A phenylalanine in the loop near the C-terminus of bacterial large ribosomal subunit protein uL23 is the landmark of this binding site. The binder facing it is a nanobody, numbered here sequentially along its chain. Every structure and binding outcome below is a prediction, with no experimental measurement behind it.

Target sequence: MKDARDIIIRPLISEKSSDLMEDSKYTFVVSGKANKIEIKRALEEIFEVKVEAVNTINYKGKRKRLGRYPEGKQPSWKKAVITLAEGSKPIELFENR

Starting nanobody: QVQLQESGGGLVQAGGSLRLSCAASGSSEPFFLMGWYRQAPGKQRELLASIYVKGFAMYADSVKDRFTISRDNAKNTVYLQINSLKPEDTAVYYCNSRERIGPYGSERYWGQGTQVTVSS

Structure prediction before any mutation:
Amino acid sequence: MKDARDIIIRPLISEKSSDLMEDSKYTFVVSGKANKIEIKRALEEIFEVKVEAVNTINYKGKRKRLGRYPEGKQPSWKKAVITLAEGSKPIELFENR
Amino acid sequence: QVQLQESGGGLVQAGGSLRLSCAASGSSEPFFLMGWYRQAPGKQRELLASIYVKGFAMYADSVKDRFTISRDNAKNTVYLQINSLKPEDTAVYYCNSRERIGPYGSERYWGQGTQVTVSS
């Protein structure tokens, strides 16, 4: 079972994700290898919240060329939009201030 | 009641390192979220790093390759290792904690701050 800190990479803060927070939805960059069950468990463990739903968008790793020989693909990653269950505490993040 | 006490600041030459500590007292359990901020004169206070009770850490992009946050829950203490210091890092460094209160509330606690001065 993967460590929760290896599954959740960082919150994704944008105008869109900030608007979603009004609807109890939070956006994270997560490991490309993580499935929805793993993401839900990791978030609940780290942030001590209840997650109702996880929606993911997969991003393929880009190929990187070094000289005339191709290198391996950069790691895949996912964007996860999670919805907190009714009655859950909010995800608490420190603001830059 | 709850008090946060920073230590470890001081005067250091550019390129040097310091380890800041923040000991919490007045609570029997580790704080859910602890972090470090800094404020230089005339500047807004800046979040540097934060760490959850389970060890998940986040960093500001400006410091992510020079600063390391850690915590010792048994001692109720959070640390900030600050390496490769530059004159621009001169500031008062503040510890902050957040404790959950009730279903939707939380309370923030601040330390007094510790001065870090980096000379060229």

That phenylalanine is the target's F94, and the starting nanobody surrounds it with L33, L47, S50 and N96. Nearby on the target are a nonpolar patch around I46 and F47 and the charged E48, K89, E92 and R97. Each mutant is compared with its parent, the best design up to that point.

## Position 58

What happens with M58W in the binder's CDR2? The mutant is predicted to bind worse. M58 rests against the target's strand residue P11, whereas the tryptophan version has no reliable placement on the target. A flexible methionine may fit this spot more easily than a rigid double ring.

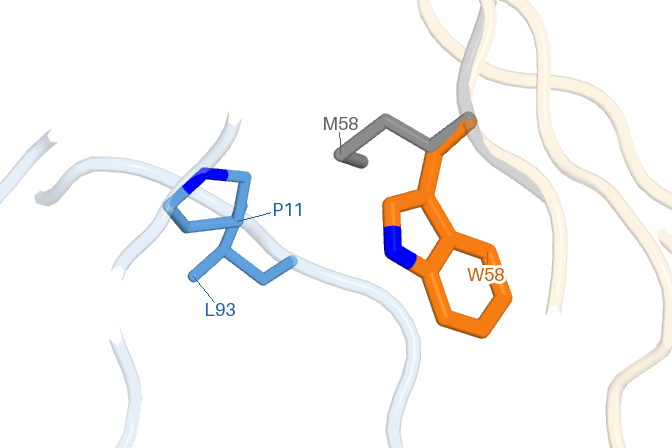
M58W, laid onto the parent's pose near target P11 and L93, with the old side chain gray, the new one orange and target residues blue. These views use one predicted model apiece and draw its polar contacts as dashes; the text goes by what most predictions agree on, which may be fewer bonds.

## Position 50

How does S50R, also in CDR2, fare? It is predicted to destabilize the complex. The small serine lies against target F94, and with arginine the binding mode becomes uncertain. A long, charged side chain is probably hard to accommodate beside that ring.

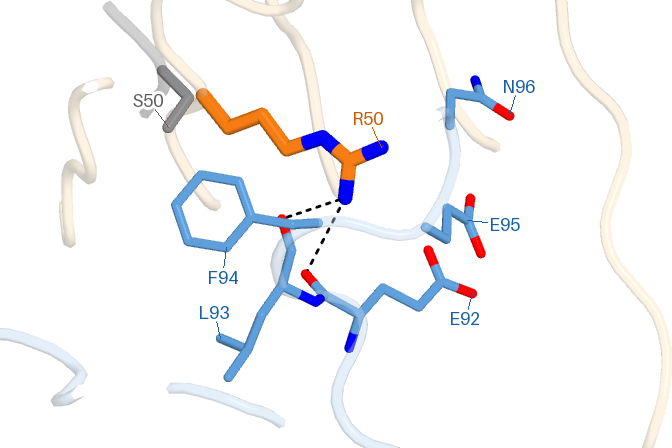
S50R beside the target stretch from E92 to N96.

## Position 53

What does V53K in CDR2 do? Predicted binding is about the same, so the parent stays. Valine only grazes target E48, while lysine forms a salt bridge with it. The binder's Y52 and K54 gain contact with target I46 and E45, respectively, and its L47 loses target E95. An exposed ion pair may earn little, since water already solvates both charges well.

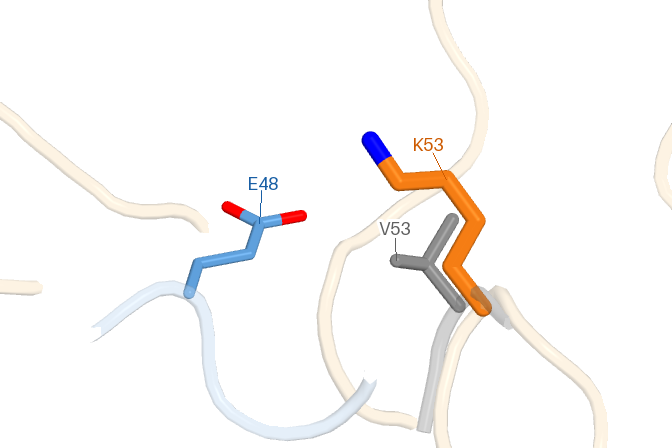
V53K with target E48.

## Position 100

What follows from R100Q in CDR3? Predicted binding is much weaker. R100 hydrogen-bonds to the backbone of target F47, E48 and P90 and forms a salt bridge with E92, although it also lies against the like-charged K89. The glutamine mutant finds no dependable pose. Shorter and neutral, glutamine presumably cannot replace an arginine that donates hydrogen bonds in several directions.

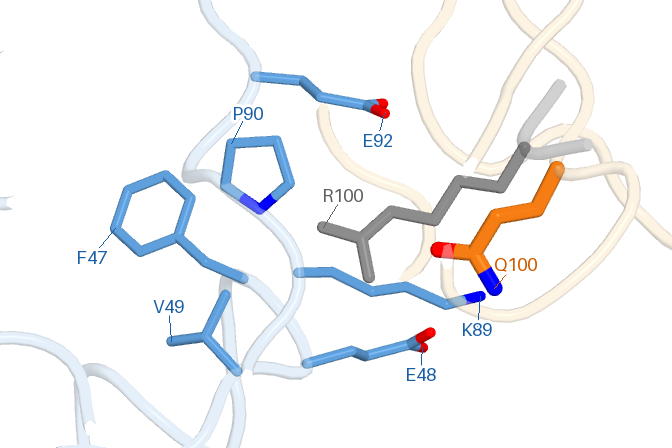
R100Q, laid onto the parent's pose among target F47, E48, V49, K89, P90 and E92.

## Position 33, tyrosine

How does the calculation treat L33Y in CDR1? It disfavors the substitution. Leucine makes nonpolar contact with target F94, and the tyrosine mutant cannot be placed with confidence. Aromatic rings often pair well, but the space here may suit a smaller side chain.

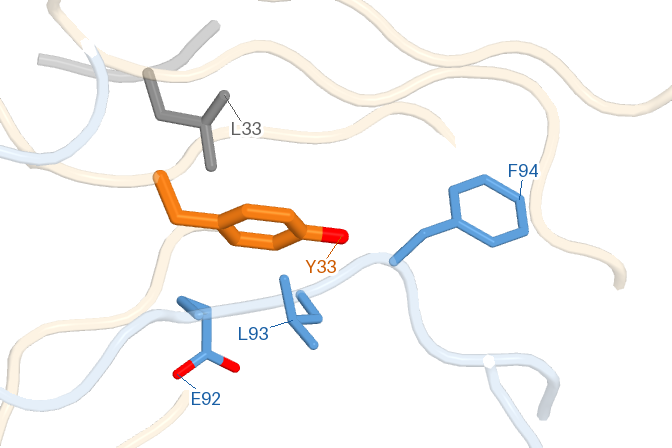
L33Y near target E92, L93 and F94.

## Position 33, tryptophan

And L33W? This mutant is also predicted to bind worse. Leucine's contact with target F94 again gives way to an uncertain pose. Tryptophan and tyrosine are both larger and stiffer than leucine, which suggests a problem of shape.

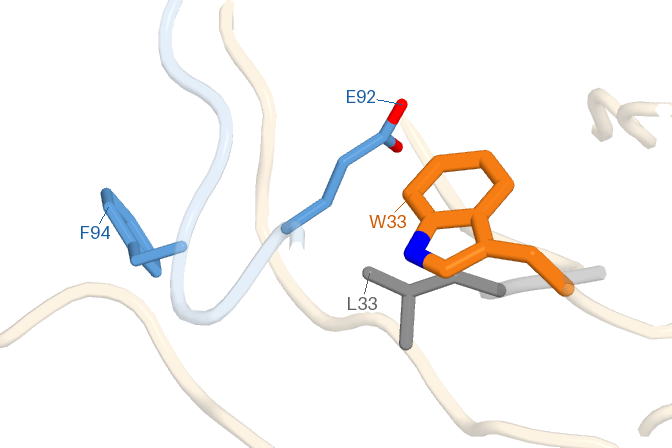
L33W near target E92 and F94.

## Position 98

What is the effect of R98L in CDR3? The mutant is predicted to bind far better and becomes the parent. Arginine touches target E92 without a salt bridge; leucine keeps that contact and adds F94. The binder's Y37 and R108 also reach F94, and its R100 no longer has its charge close to target K89. Leucine plausibly completes a nonpolar pocket for the ring while easing a crowd of positive charges.

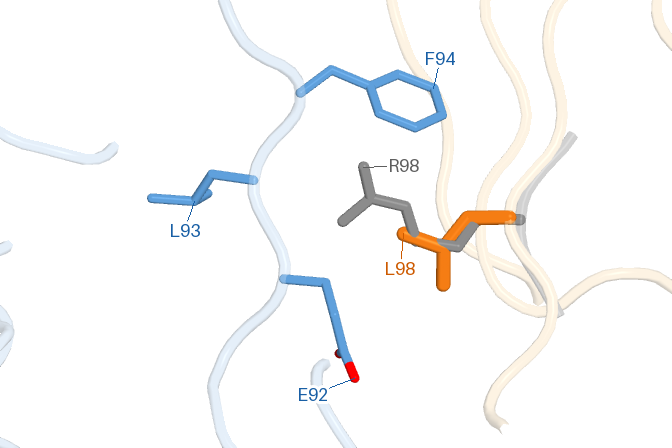
R98L with target E92, L93 and F94.

## Positions 32, 103 and 106

What happens when F32H in CDR1 is combined with P103K and S106T in CDR3? Together they are predicted to destabilize the complex greatly. In the parent, F32 lies against target F47, E48 and E92, P103 brushes target K89 and P90, and S106 has no lasting contact. The mutant has no trustworthy pose. Trading F32 for a more polar ring could be costly, but this combination cannot assign the blame.

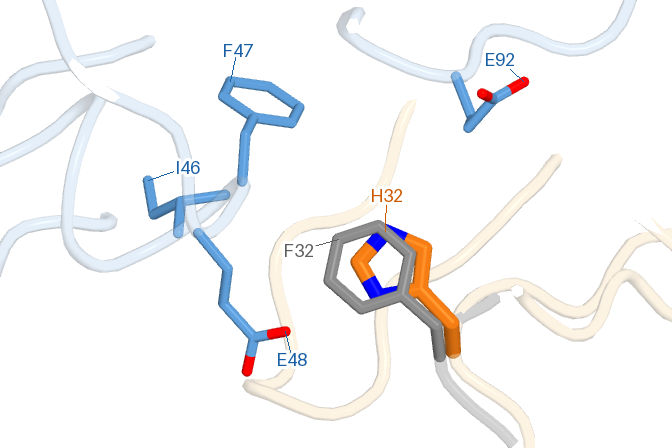
F32H near target I46, F47, E48 and E92.

## Position 106

What does S106T do alone? Predicted binding is essentially unchanged, and the parent is kept. Threonine reaches target E92, which serine does not, but the binder's F32 loses its contact with that same residue. The exchange looks even, and S106T by itself does not account for the previous result.

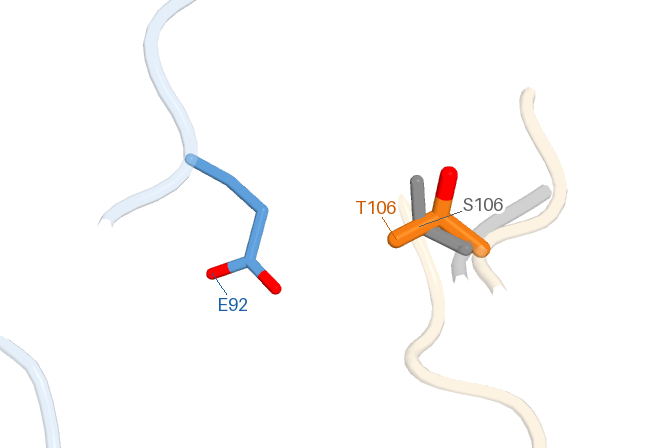
S106T with target E92.

## Positions 55, 103 and 108

How does G55Q in CDR2 fare together with P103K and R108D in CDR3? Predicted binding is stronger, and all three substitutions carry forward. Q55 settles against target R5, which glycine hardly reaches. K103 replaces proline's glancing contacts, touching target G87 and making a backbone hydrogen bond to K89. D108 gives up arginine's contact with target F94 for a salt bridge with R97.

Elsewhere, binder K54 meets target I46, binder Y104 meets target S88, and binder N96 hydrogen-bonds to target R97, while binder L47 loses its packing against target N96. An acid near R97 makes chemical sense, as does a freer backbone at 103, but no substitution can be credited separately. P103K is evidently tolerated in this setting, which adds to the suspicion of F32H.

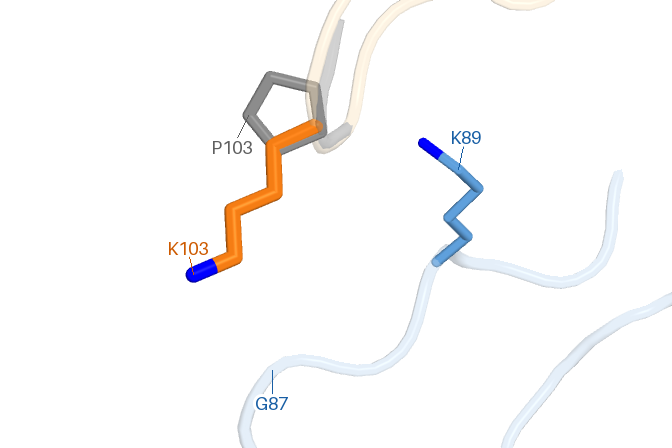
P103K with target G87 and K89.

## Position 98, in the current parent

What does L98R do here? The mutant is predicted to bind far worse. Like leucine, arginine touches target E92 and F94, and it even forms a salt bridge with E92; binder R45 also gains contact with target R97. However, binder R100 loses its own bridge to E92 and again sits near the charge of target K89. Binder K103 loses its hydrogen bond to K89, and Y104 leaves target S88. In both backgrounds, arginine at 98 accompanies that like-charge approach, suggesting that it disturbs how CDR3 sits.

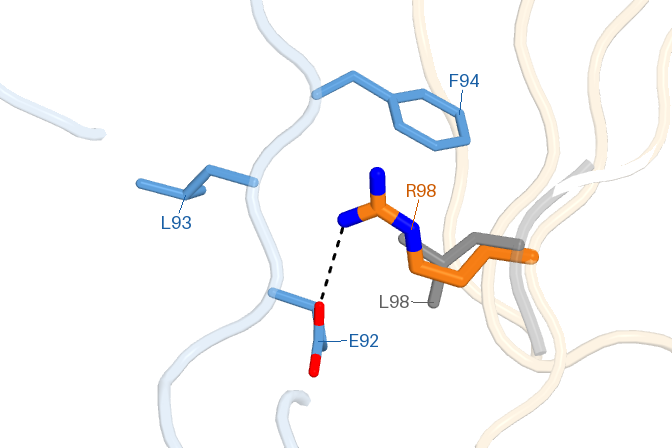
L98R with target E92, L93 and F94.

## Position 35

What comes of G35L in CDR1? It is strongly disfavored by the calculation. Glycine just skims target F94, yet leucine makes no persistent target contact. The pose shifts, with binder N96 losing F94 and binder R100 losing its packing against target E92. The room left by glycine is probably needed for the two surfaces to meet.

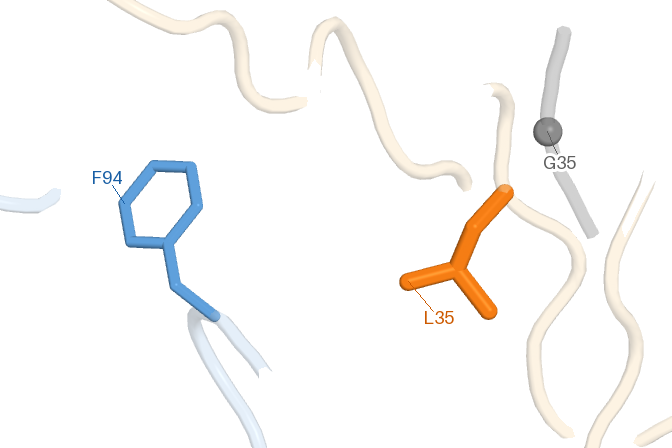
G35L near target F94.

## Position 102

How does G102A in CDR3 compare? Predicted binding is weaker. Both residues make a backbone hydrogen bond to target K89, and binder L33 gains contact with target L93, so the contacts do not explain the decline. The loop may need a backbone conformation that comes more easily to glycine.

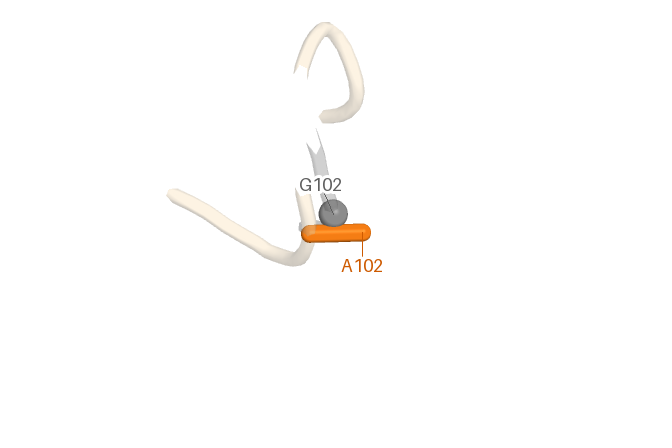
G102A, with no target residue close enough to be drawn.

## Position 33, phenylalanine

What about L33F? It is predicted to destabilize the complex substantially. Leucine lies against target F94, while the phenylalanine mutant has no well-defined pose. Phenylalanine lacks the polar groups of tyrosine and tryptophan, so aromatic bulk is the likeliest shared problem.

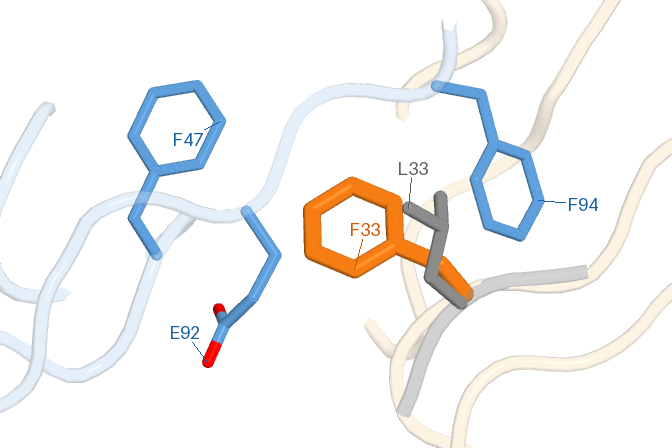
L33F, laid onto the parent's pose near target F47, E92 and F94.

## Positions 100, 104 and 108

What results from R100L, Y104K and D108L, all in CDR3? The mutant is predicted to bind much worse, and its placement is unresolved. Leucines cannot supply the side-chain hydrogen bonds of R100 or the salt bridges from R100 and D108 to target E92 and R97. Lysine also replaces the ring that covers target G87 and S88. The result agrees with R100Q, though the individual costs remain unknown.

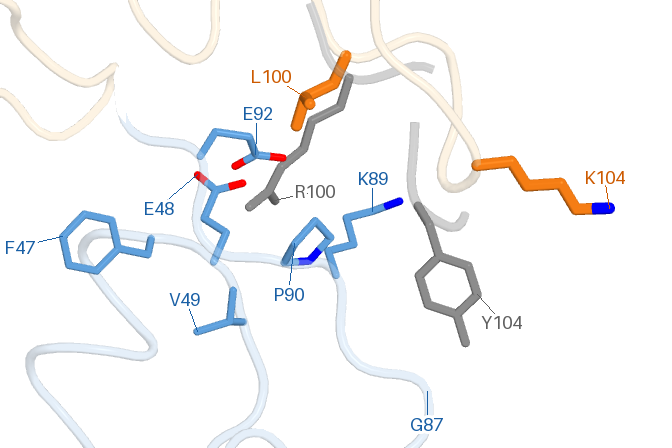
R100L and Y104K, laid onto the parent's pose among target F47, E48, V49, G87, K89, P90 and E92.

## Positions 33, 56 and 97

How do L33F in CDR1, F56L in CDR2 and S97L in CDR3 fare together? The calculation heavily disfavors them and yields no convincing pose. In the parent, L33 contacts target F94, S97 lightly touches it, and F56 spans target R5, I8, I46 and F47. L33F alone carries a large predicted penalty, so this mutant says little about the other two substitutions.

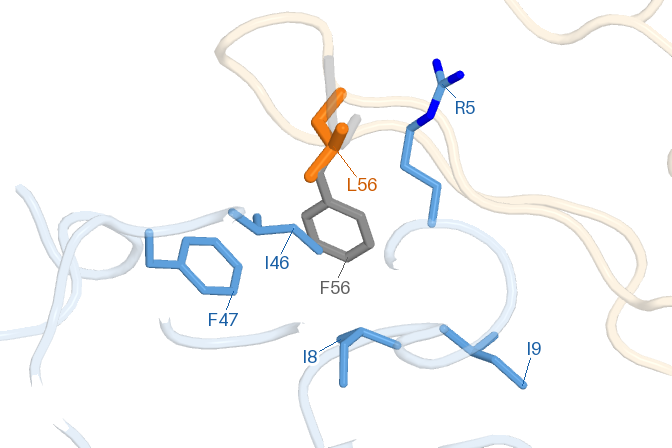
F56L near target R5, I8, I9, I46 and F47.

## The resulting design

The best design carries G55Q, R98L, P103K and R108D. It is predicted to bind far better than the starting nanobody, with a confidently modelled interface.

Final nanobody: QVQLQESGGGLVQAGGSLRLSCAASGSSEPFFLMGWYRQAPGKQRELLASIYVKQFAMYADSVKDRFTISRDNAKNTVYLQINSLKPEDTAVYYCNSLERIGKYGSEDYWGQGTQVTVSS

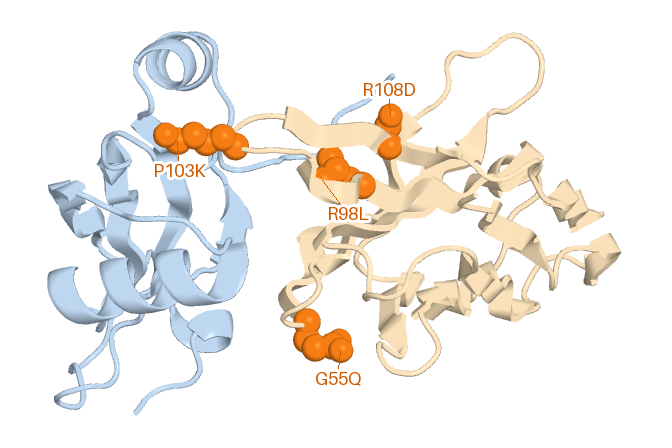
The whole final complex, with the target pale blue, the binder pale orange and side chains that differ from the start as orange spheres.

## What this target wants

The predictions favor a snug, largely nonpolar pocket for target F94, lined by binder L33, L47, N96 and L98, with small residues kept at 35 and 50. They favor arginine at binder position 100, tying the target's backbone at F47, E48 and P90 to the charge of E92, and glycine at 102.

The favored design also covers the target's F47 region with the aromatic F32, Y52 and F56, keeps methionine at 58 against target P11, and lays Y104 over target G87 and S88. Q55, K103 and the acidic D108, which pairs with target R97, are supported as a group.

The calculations argue against aromatics at binder position 33, leucine at 35, arginine at 50 or 98, tryptophan at 58, and replacing R100 or G102. Added peripheral contacts, as with V53K and S106T, bring no predicted gain.